# Tuning a minibinder against a YbaB/EbfC protein

The target was a protein of the YbaB/EbfC DNA-binding family, from Actinomycetes.

Target sequence: MRSEDPVATYQLRVGEIAERAEAARSQVAAIRPSVTSDDGAVTVSVTATGSLAGIEFGASARDLDLPELAAKIMRTAQQARVQAAEEAQQVLGALVGESGAAMDFVRSQLPALSEPVPEPPNRDFEDGFQGRGL

The starting design, an 83-residue minibinder: SPRLEFAIVAYLIMALKGEKPSPEEAVESLNDFFKKNASPDESVEFTLNEDGIPYPEGFDEDDELSLLVSFLFKKLADDDDDD

Predicted structure:
């Protein structure tokens, strides 16, 4: 029979859990990956949930057609979203465990975790799939 | 503890989606999350307490789940986010 002081025990446990949850929130809120395209033309940053946080253009962006620039922005943004989702998953996995129903739910709420990274444009469709000859 | 983990995850997702949810939105999200993920033995329904904070129905106010939900979602209801 547990009749001693369960409220004090629960308050200590809740305080520890709440501190870890707030630390995780702060860590995830600070996730802002910036990815720069290979030619330096575009740098895109996103939040942990994949929302666009910023776009910057380098000098070489002036050398691109608008369609090329748009494609580069979209590819660079998707690379940043994948990185943000990976970082968020690591932080949340450390809090609630990397496997289990809670983490499965987290993965379902971060759509970027389930989307593939777009292929680079210099993959040539005329030659089909480019491998290293294997 | 699955219930505590579910409550934590629900809190984090809501806290990260931009502005704070209304108390009614928080309760709806908690209920939806537990309905989808909790087994029947872990099932919990949430409502708003006297202070307008999400609260698990049928649990004592000094229960670990009640205290955790109150701590986490009170911060969402207040503007005292930190600095």
């Amino acid at each position: 029979m547990r009749s001693e002081d369960p409220v004090a025990t629960y308050q200590l446990r809740v305080g520890e859990i709440a501190e870890r949850a707030e630390a995780a929130r702060s860590q995830v809120a600070a996730i802002r990956p910036s990815v720069t395209s290979d030619d330096g033309a575009v740098t895109v940053s996103v939040t942990a949930t994949g929302s666009l946080a910023g776009i910057e253009f380098g000098a070489s962006a002036r050398d691109l057609d608008l369609p090329e620039l748009a494609a580069k922005i979209m590819r660079t943004a998707q690379q940043a979203r994948v990185q943000a989702a990976e970082e968020a998953q690591q932080v949340l996995g450390a809090l609630v465990g990397e496997s289990g129903a809670a983490m499965d739910f987290v993965r379902s709420q971060l759509p970027a975790l389930s989307e593939p990274v777009p292929e680079p444009p210099n993959r040539d469709f005329e030659d089909g799939f480019q491998g290293r000859g294997l | 503890s699955p219930r505590l983990e579910f409550a934590i995850v629900a809190y984090l997702i809501m806290a990260l989606k931009g502005e704070k949810p209304s108390p009614e939105e928080a309760v709806e999200s908690l209920n939806d999350f537990f309905k989808k993920n909790a087994s029947p033995d872990e099932s919990v329904e949430f409502t708003l307490n006297e202070d307008g904070i999400p609260y698990p129905e049928g649990f004592d106010e000094d229960d670990e789940l009640s205290l955790l939900v109150s701590f986490l979602f009170k911060k969402l209801a207040d503007d005292d986010d930190d600095d």

The site spanned two mostly helical stretches of the target, V7 to A29 and L92 to Q109. The binder's first helix reached both, its second met target F105, and its third lay along target Y10 to E22.

Nothing was measured in a lab: the structures were predicted, and each outcome was judged by how the modelled interface scored. Every candidate made one or more swaps in the best binder so far, the incumbent.

## 1. I8V

The helix 1 swap I8V came out about level in the prediction. Isoleucine had rested against target I17 and L95, while the shorter valine kept only L95. That reach appeared dispensable, but the starting design stayed the incumbent.

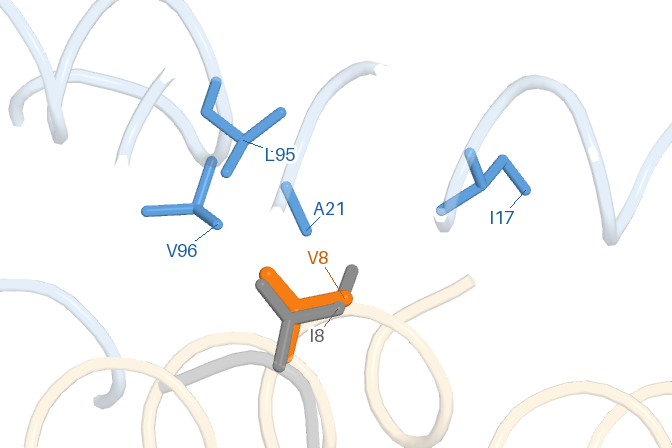
I8V, with the old side chain in gray, the new one in orange and target I17, A21, L95 and V96 in blue. In every panel, a dashed line is a polar contact in that particular model; some don't hold up in repeat predictions, and the text doesn't count them.

## 2. L16K

L16K, further along helix 1, underperformed in silico. Leucine had sat against target V28 and A29, and the lysine variant could not be placed reliably. A charged group probably suited this small hydrophobic patch poorly.

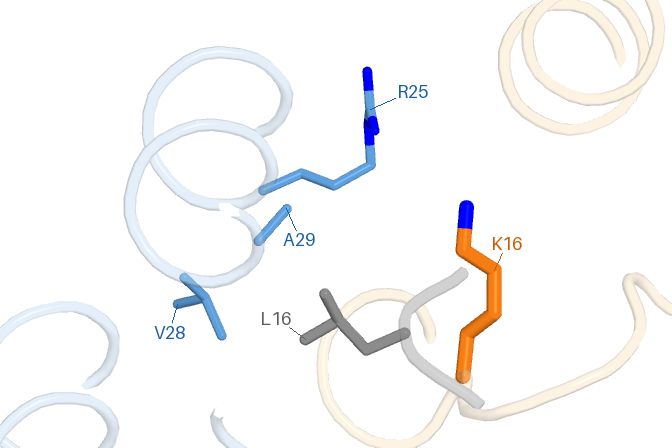
L16K, laid onto the earlier design's pose, beside target R25, V28 and A29.

## 3. I13S

By the score, I13S was roughly a tie, so it was not kept. The helix 1 isoleucine had leaned on target Q109, whereas serine only grazed target F105. In this design, a small polar residue was tolerated there.

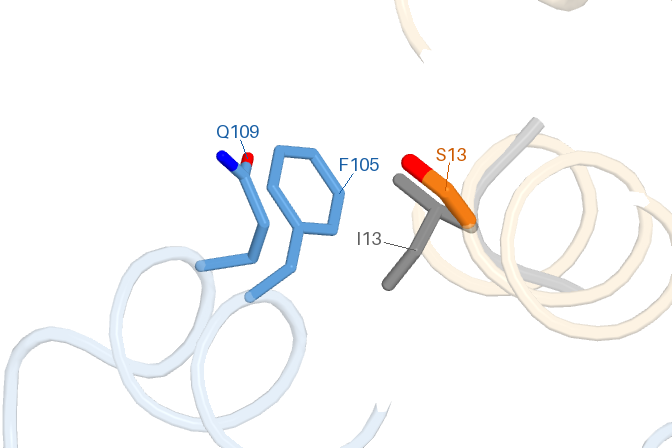
I13S near target F105 and Q109.

## 4. L16A/D82N

L16A/D82N was a predicted loss, with no dependable model of the complex. Alanine removed most of the side chain that had covered target V28 and A29, while the binder's tail residue D82 had made no lasting contact. L16A was the likelier cause, though it was not tested alone.

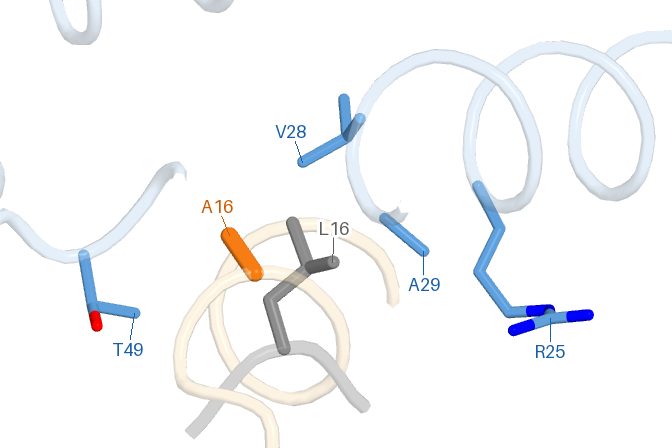
L16A with target R25, V28, A29 and T49.

## 5. A10V/N37Y

A10V/N37Y came out ahead in the prediction and became the incumbent. On helix 2, asparagine had only skimmed target A101 and F105. Tyrosine lay against both, reached target D104 and hydrogen-bonded to target S108. On helix 1, valine brushed F105, where alanine had made no steady contact. The tyrosine's ring and hydroxyl offered a plausible explanation, but the gain belonged to the pair.

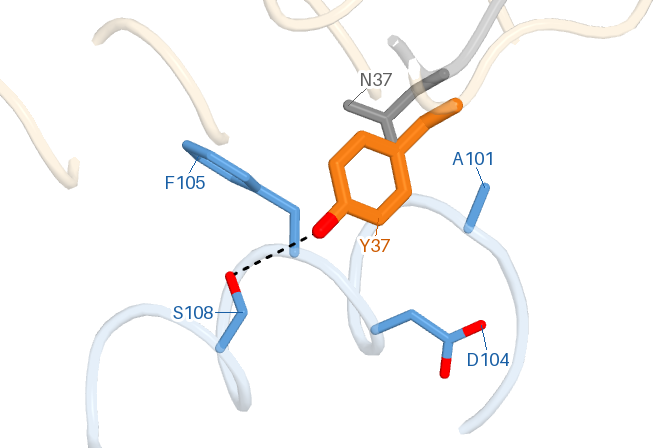
N37Y among target A101, D104, F105 and S108.

## 6. F6L

F6L, early in helix 1, outperformed the incumbent in silico and was carried forward. Phenylalanine had contacted target A101 and A102; leucine met target F105 instead, and binder Y37 let go of A101. Gathering hydrophobic side chains around the F105 ring may have been worth more than covering the alanines.

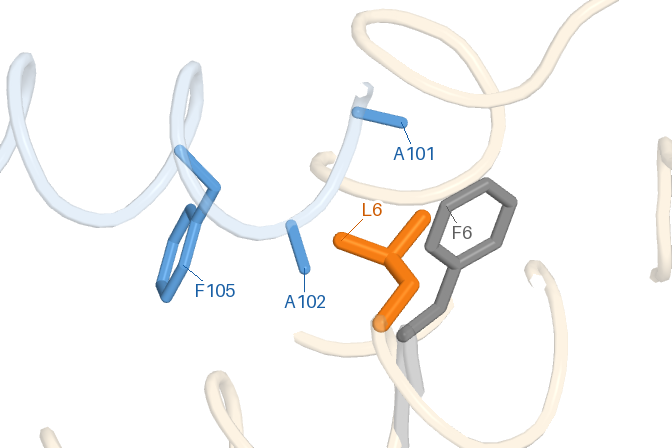
F6L beside target A101, A102 and F105.

## 7. V10A/I13L

The helix 1 pair V10A/I13L came out far behind in the prediction. Leucine kept isoleucine's contacts with target F105 and Q109. However, alanine lost the hold that valine by now had on F105, and binder L6 slipped from that ring to target A101. This suggested a loosened cluster, although neither swap was isolated.

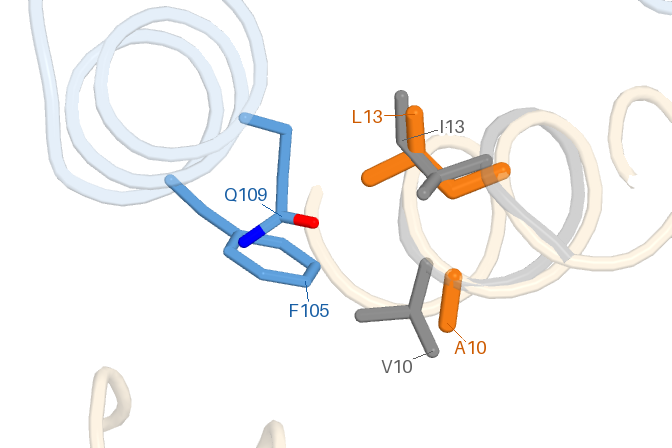
I13L and V10A with target F105 and Q109.

## 8. I13G

I13G was a large predicted loss. It removed the side chain touching target F105 and Q109, and the binder's placement became uncertain. Since serine had been tolerated earlier, glycine may have destabilized helix 1, or this position may have mattered more once its neighbors had changed.

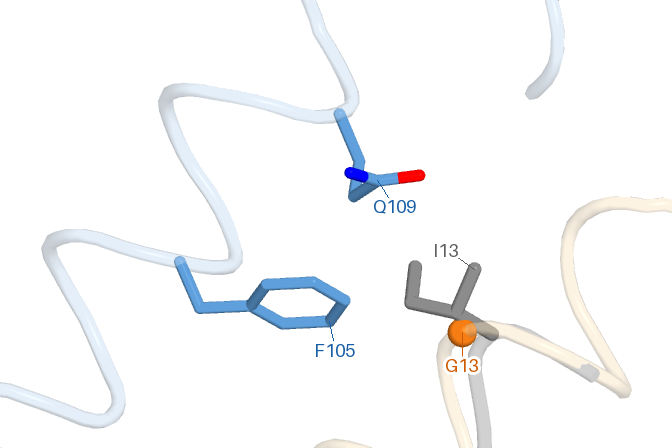
I13G next to target F105 and Q109.

## 9. E5K

E5K, near the start of helix 1, was far inferior by the score. Glutamate and lysine both lay against target V96, so the contacts did not explain the result. Reversing the charge may have upset the local electrostatics, as helix N-termini generally favor acidic residues.

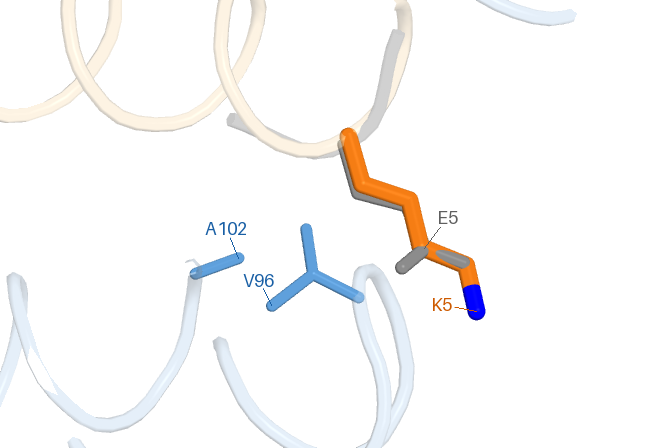
E5K near target V96 and A102.

## 10. V9I/Y37F

V9I/Y37F underperformed badly in silico. On helix 1, isoleucine retained valine's contacts with target V96, A102, F105 and V106 and added L92. On helix 2, phenylalanine stayed against target D104 and F105 but lacked the hydroxyl that had bonded to S108. Crowding at position 9, the missing hydrogen bond or both could have been responsible.

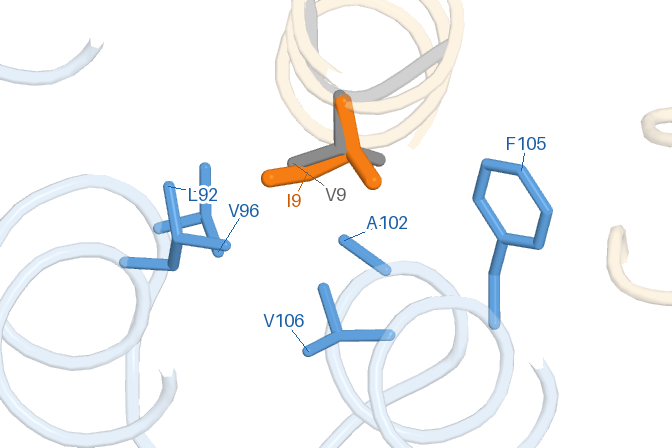
V9I among target L92, V96, A102, F105 and V106.

## 11. V10W

With V10W, the candidate fell far behind in the prediction. Valine had fitted against target F105, but tryptophan yielded no trustworthy arrangement of the complex. Its double ring was probably too bulky for the space beside helix 1.

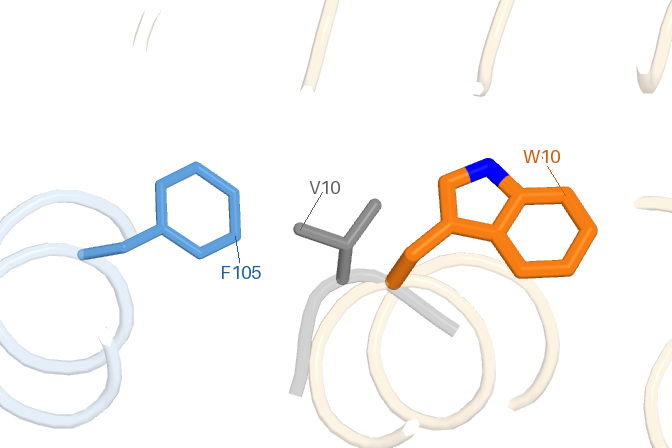
V10W beside target F105.

## 12. V10P/F33L/Y37K

V10P/F33L/Y37K brought a large predicted loss. On helix 2, leucine preserved position 33's contact with target F105, but lysine traded tyrosine's partners, target D104, F105 and S108, for A101. On helix 1, both P10 and L6 lost F105. Proline also tends to break helices, so several causes were plausible.

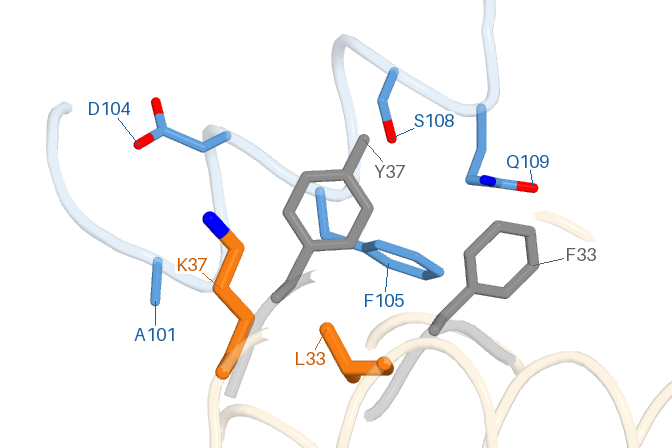
Y37K and F33L with target A101, D104, F105, S108 and Q109.

## 13. Y37M/D62Y

Y37M/D62Y proved far inferior by the score. The binder's loop position 62 touched target V7 with either residue. Methionine at 37 reached target A101 and D104 but gave up F105 and the S108 hydrogen bond, and binder L6 also left F105. The contacts pointed toward Y37M without ruling out D62Y.

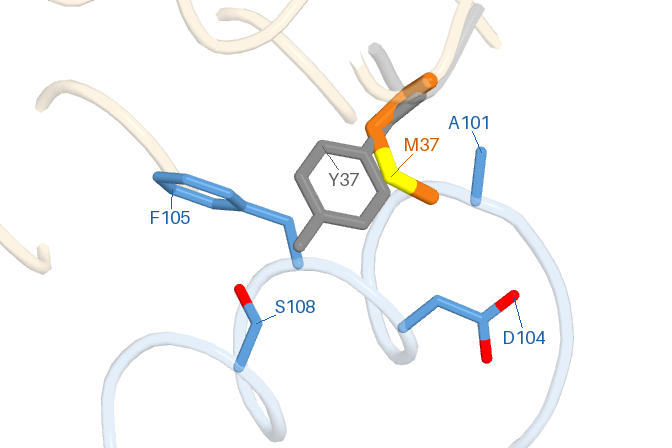
Y37M near target A101, D104, F105 and S108.

## 14. L6N/K75R

L6N/K75R came out behind in the prediction. Asparagine abandoned leucine's contact with target F105 and only brushed A101 and A102. On helix 3, arginine grazed target E22 much as lysine had. Losing hydrophobic cover on F105 seemed the more likely cost.

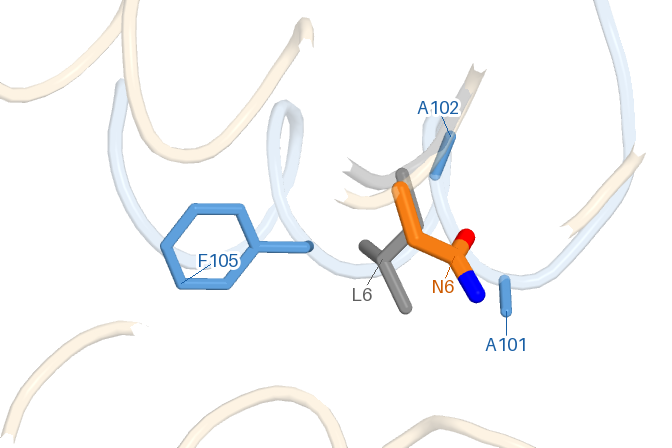
L6N with target A101, A102 and F105.

## 15. L12I

L12I, in the middle of helix 1, was a predicted gain and became the incumbent. Isoleucine kept leucine's contacts with target A21 and R25 and also reached target L92. Moving the side chain's branch apparently let it bridge the two stretches of the site.

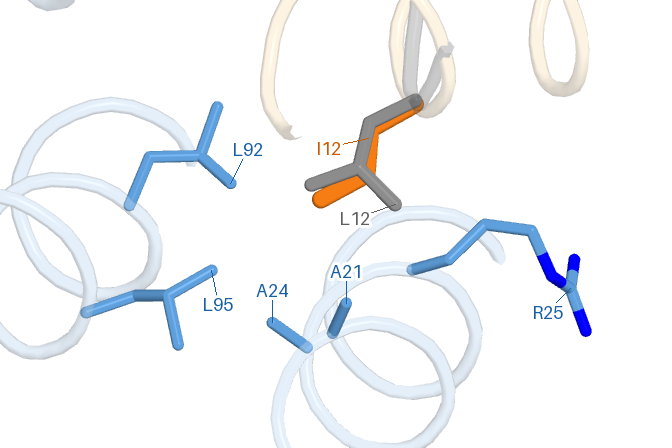
L12I among target A21, A24, R25, L92 and L95.

## 16. I8L/L16F/L72M

I8L/L16F/L72M underperformed by a wide margin in silico. In the incumbent, I8 had met target A21, L16 had covered target R25, V28 and A29, and L72 on helix 3 had skimmed target A18. The candidate could not be positioned with confidence, leaving no new contacts to compare. An oversized ring at position 16 was one possible cause.

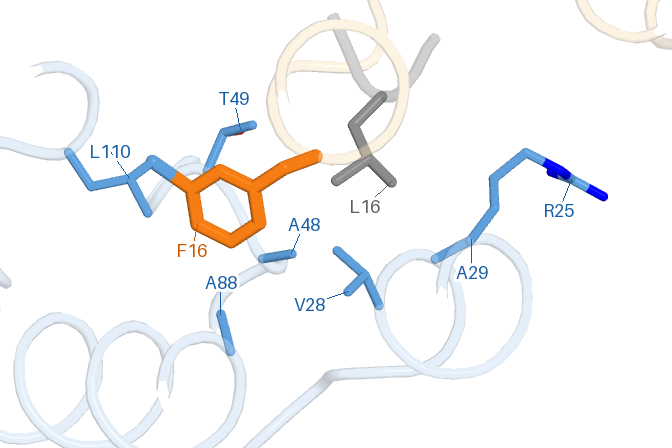
L16F with nearby target residues, including R25, V28, A29 and T49.

## 17. V9Y

The helix 1 swap V9Y produced a large predicted loss. Tyrosine kept valine's contacts with target V96, A102, F105 and V106, added L92 and hydrogen-bonded to the target backbone at L92 and G97. Those contacts alone did not explain the drop. As may have happened with isoleucine, a larger residue perhaps strained a pocket that valine already filled.

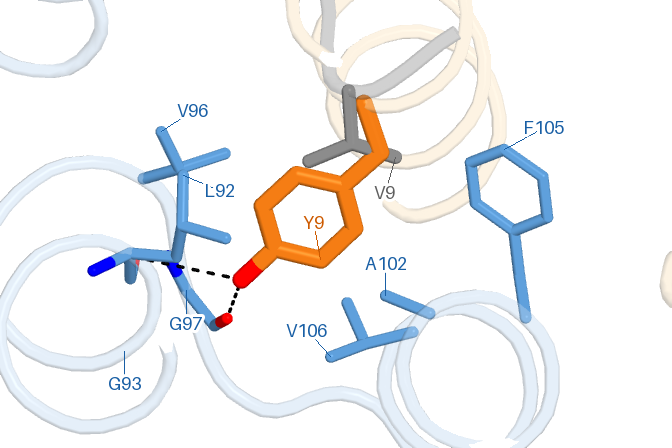
V9Y among target L92, G93, V96, G97, A102, F105 and V106.

## 18. I8V/L67A/K75R

I8V/L67A/K75R finished about even in the prediction, and the incumbent stayed. Position 8 shifted from target A21 to L95. On helix 3, alanine still met target Y10 and V14 as leucine had, while arginine replaced lysine's firmer contact with target E22 with a light touch on A18 and E22. Bulk at position 67 seemed unnecessary, unless the swaps offset one another.

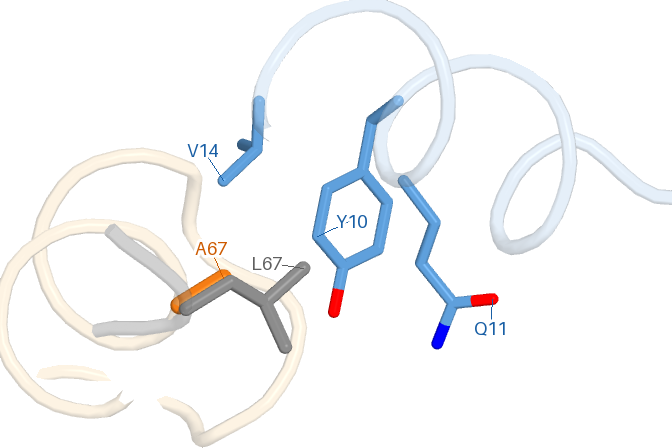
L67A beside target Y10, Q11 and V14.

## 19. E28R/A38L/K75R

E28R/A38L/K75R was superior by the score and took over as incumbent. Where lysine had simply rested against target E22, arginine also formed a salt bridge. The binder's loop position 38 gained a glancing contact with target A101, and position 28 on helix 2 remained without a steady partner. The salt bridge may have helped, but K75R had appeared twice before without that bridge or a gain, so it could not take the credit alone.

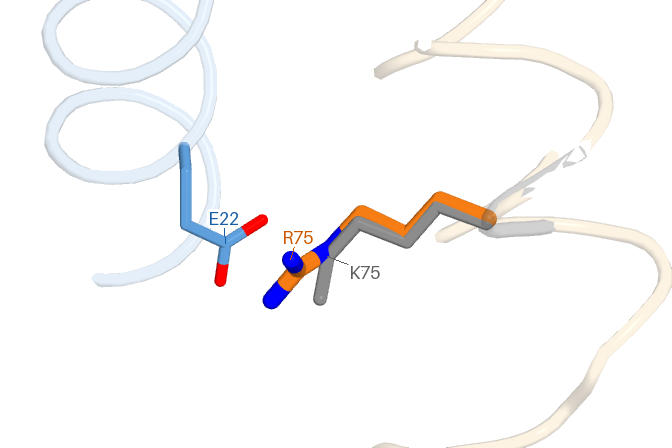
K75R next to target E22.

## The final design

Candidate 19 was the overall best, far ahead of the starting design in the prediction. It carried F6L/A10V/L12I/E28R/N37Y/A38L/K75R.

Final sequence: SPRLELAIVVYIIMALKGEKPSPEEAVRSLNDFFKKYLSPDESVEFTLNEDGIPYPEGFDEDDELSLLVSFLFKRLADDDDDD

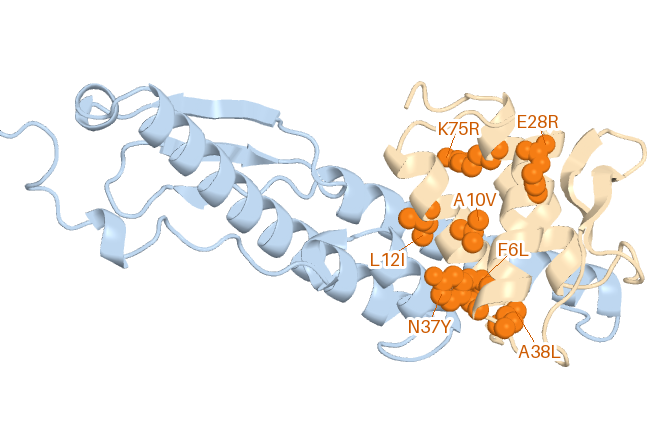
The whole final complex, with the target in pale blue, the binder in pale orange and the side chains that differ from the start as orange spheres.

## What this target wants from a binder

Above all, the predictions favored a hydrophobic cluster around target F105, formed by binder L6, V9, V10, I13, F33 and Y37. Medium-sized aliphatic residues suited its helix 1 side: leucine at 6, valine at 9 and 10, and isoleucine at 13. At 37, tyrosine supplied both a ring against target F105 and a hydroxyl for target S108. Every candidate that replaced it fell far behind, though each carried other swaps.

Across the rest of the site, the predictions favored isoleucine at 12, linking target A21 and R25 to L92, and leucine at 16, covering target V28 and A29. Binder L67, L68 and F71 lined the target from Y10 to A18, although positions 67 and 8 seemed to accept smaller side chains. Polar partners completed the modelled interface: binder E64 paired with target R13, while binder Y11 and R75 engaged target E22.

The predictions argued against large aromatics at binder positions 9 and 10, glycine at 13, and lysine at 5 or 16. They favored side chains sized to the available space, even over larger ones that touched more of the target.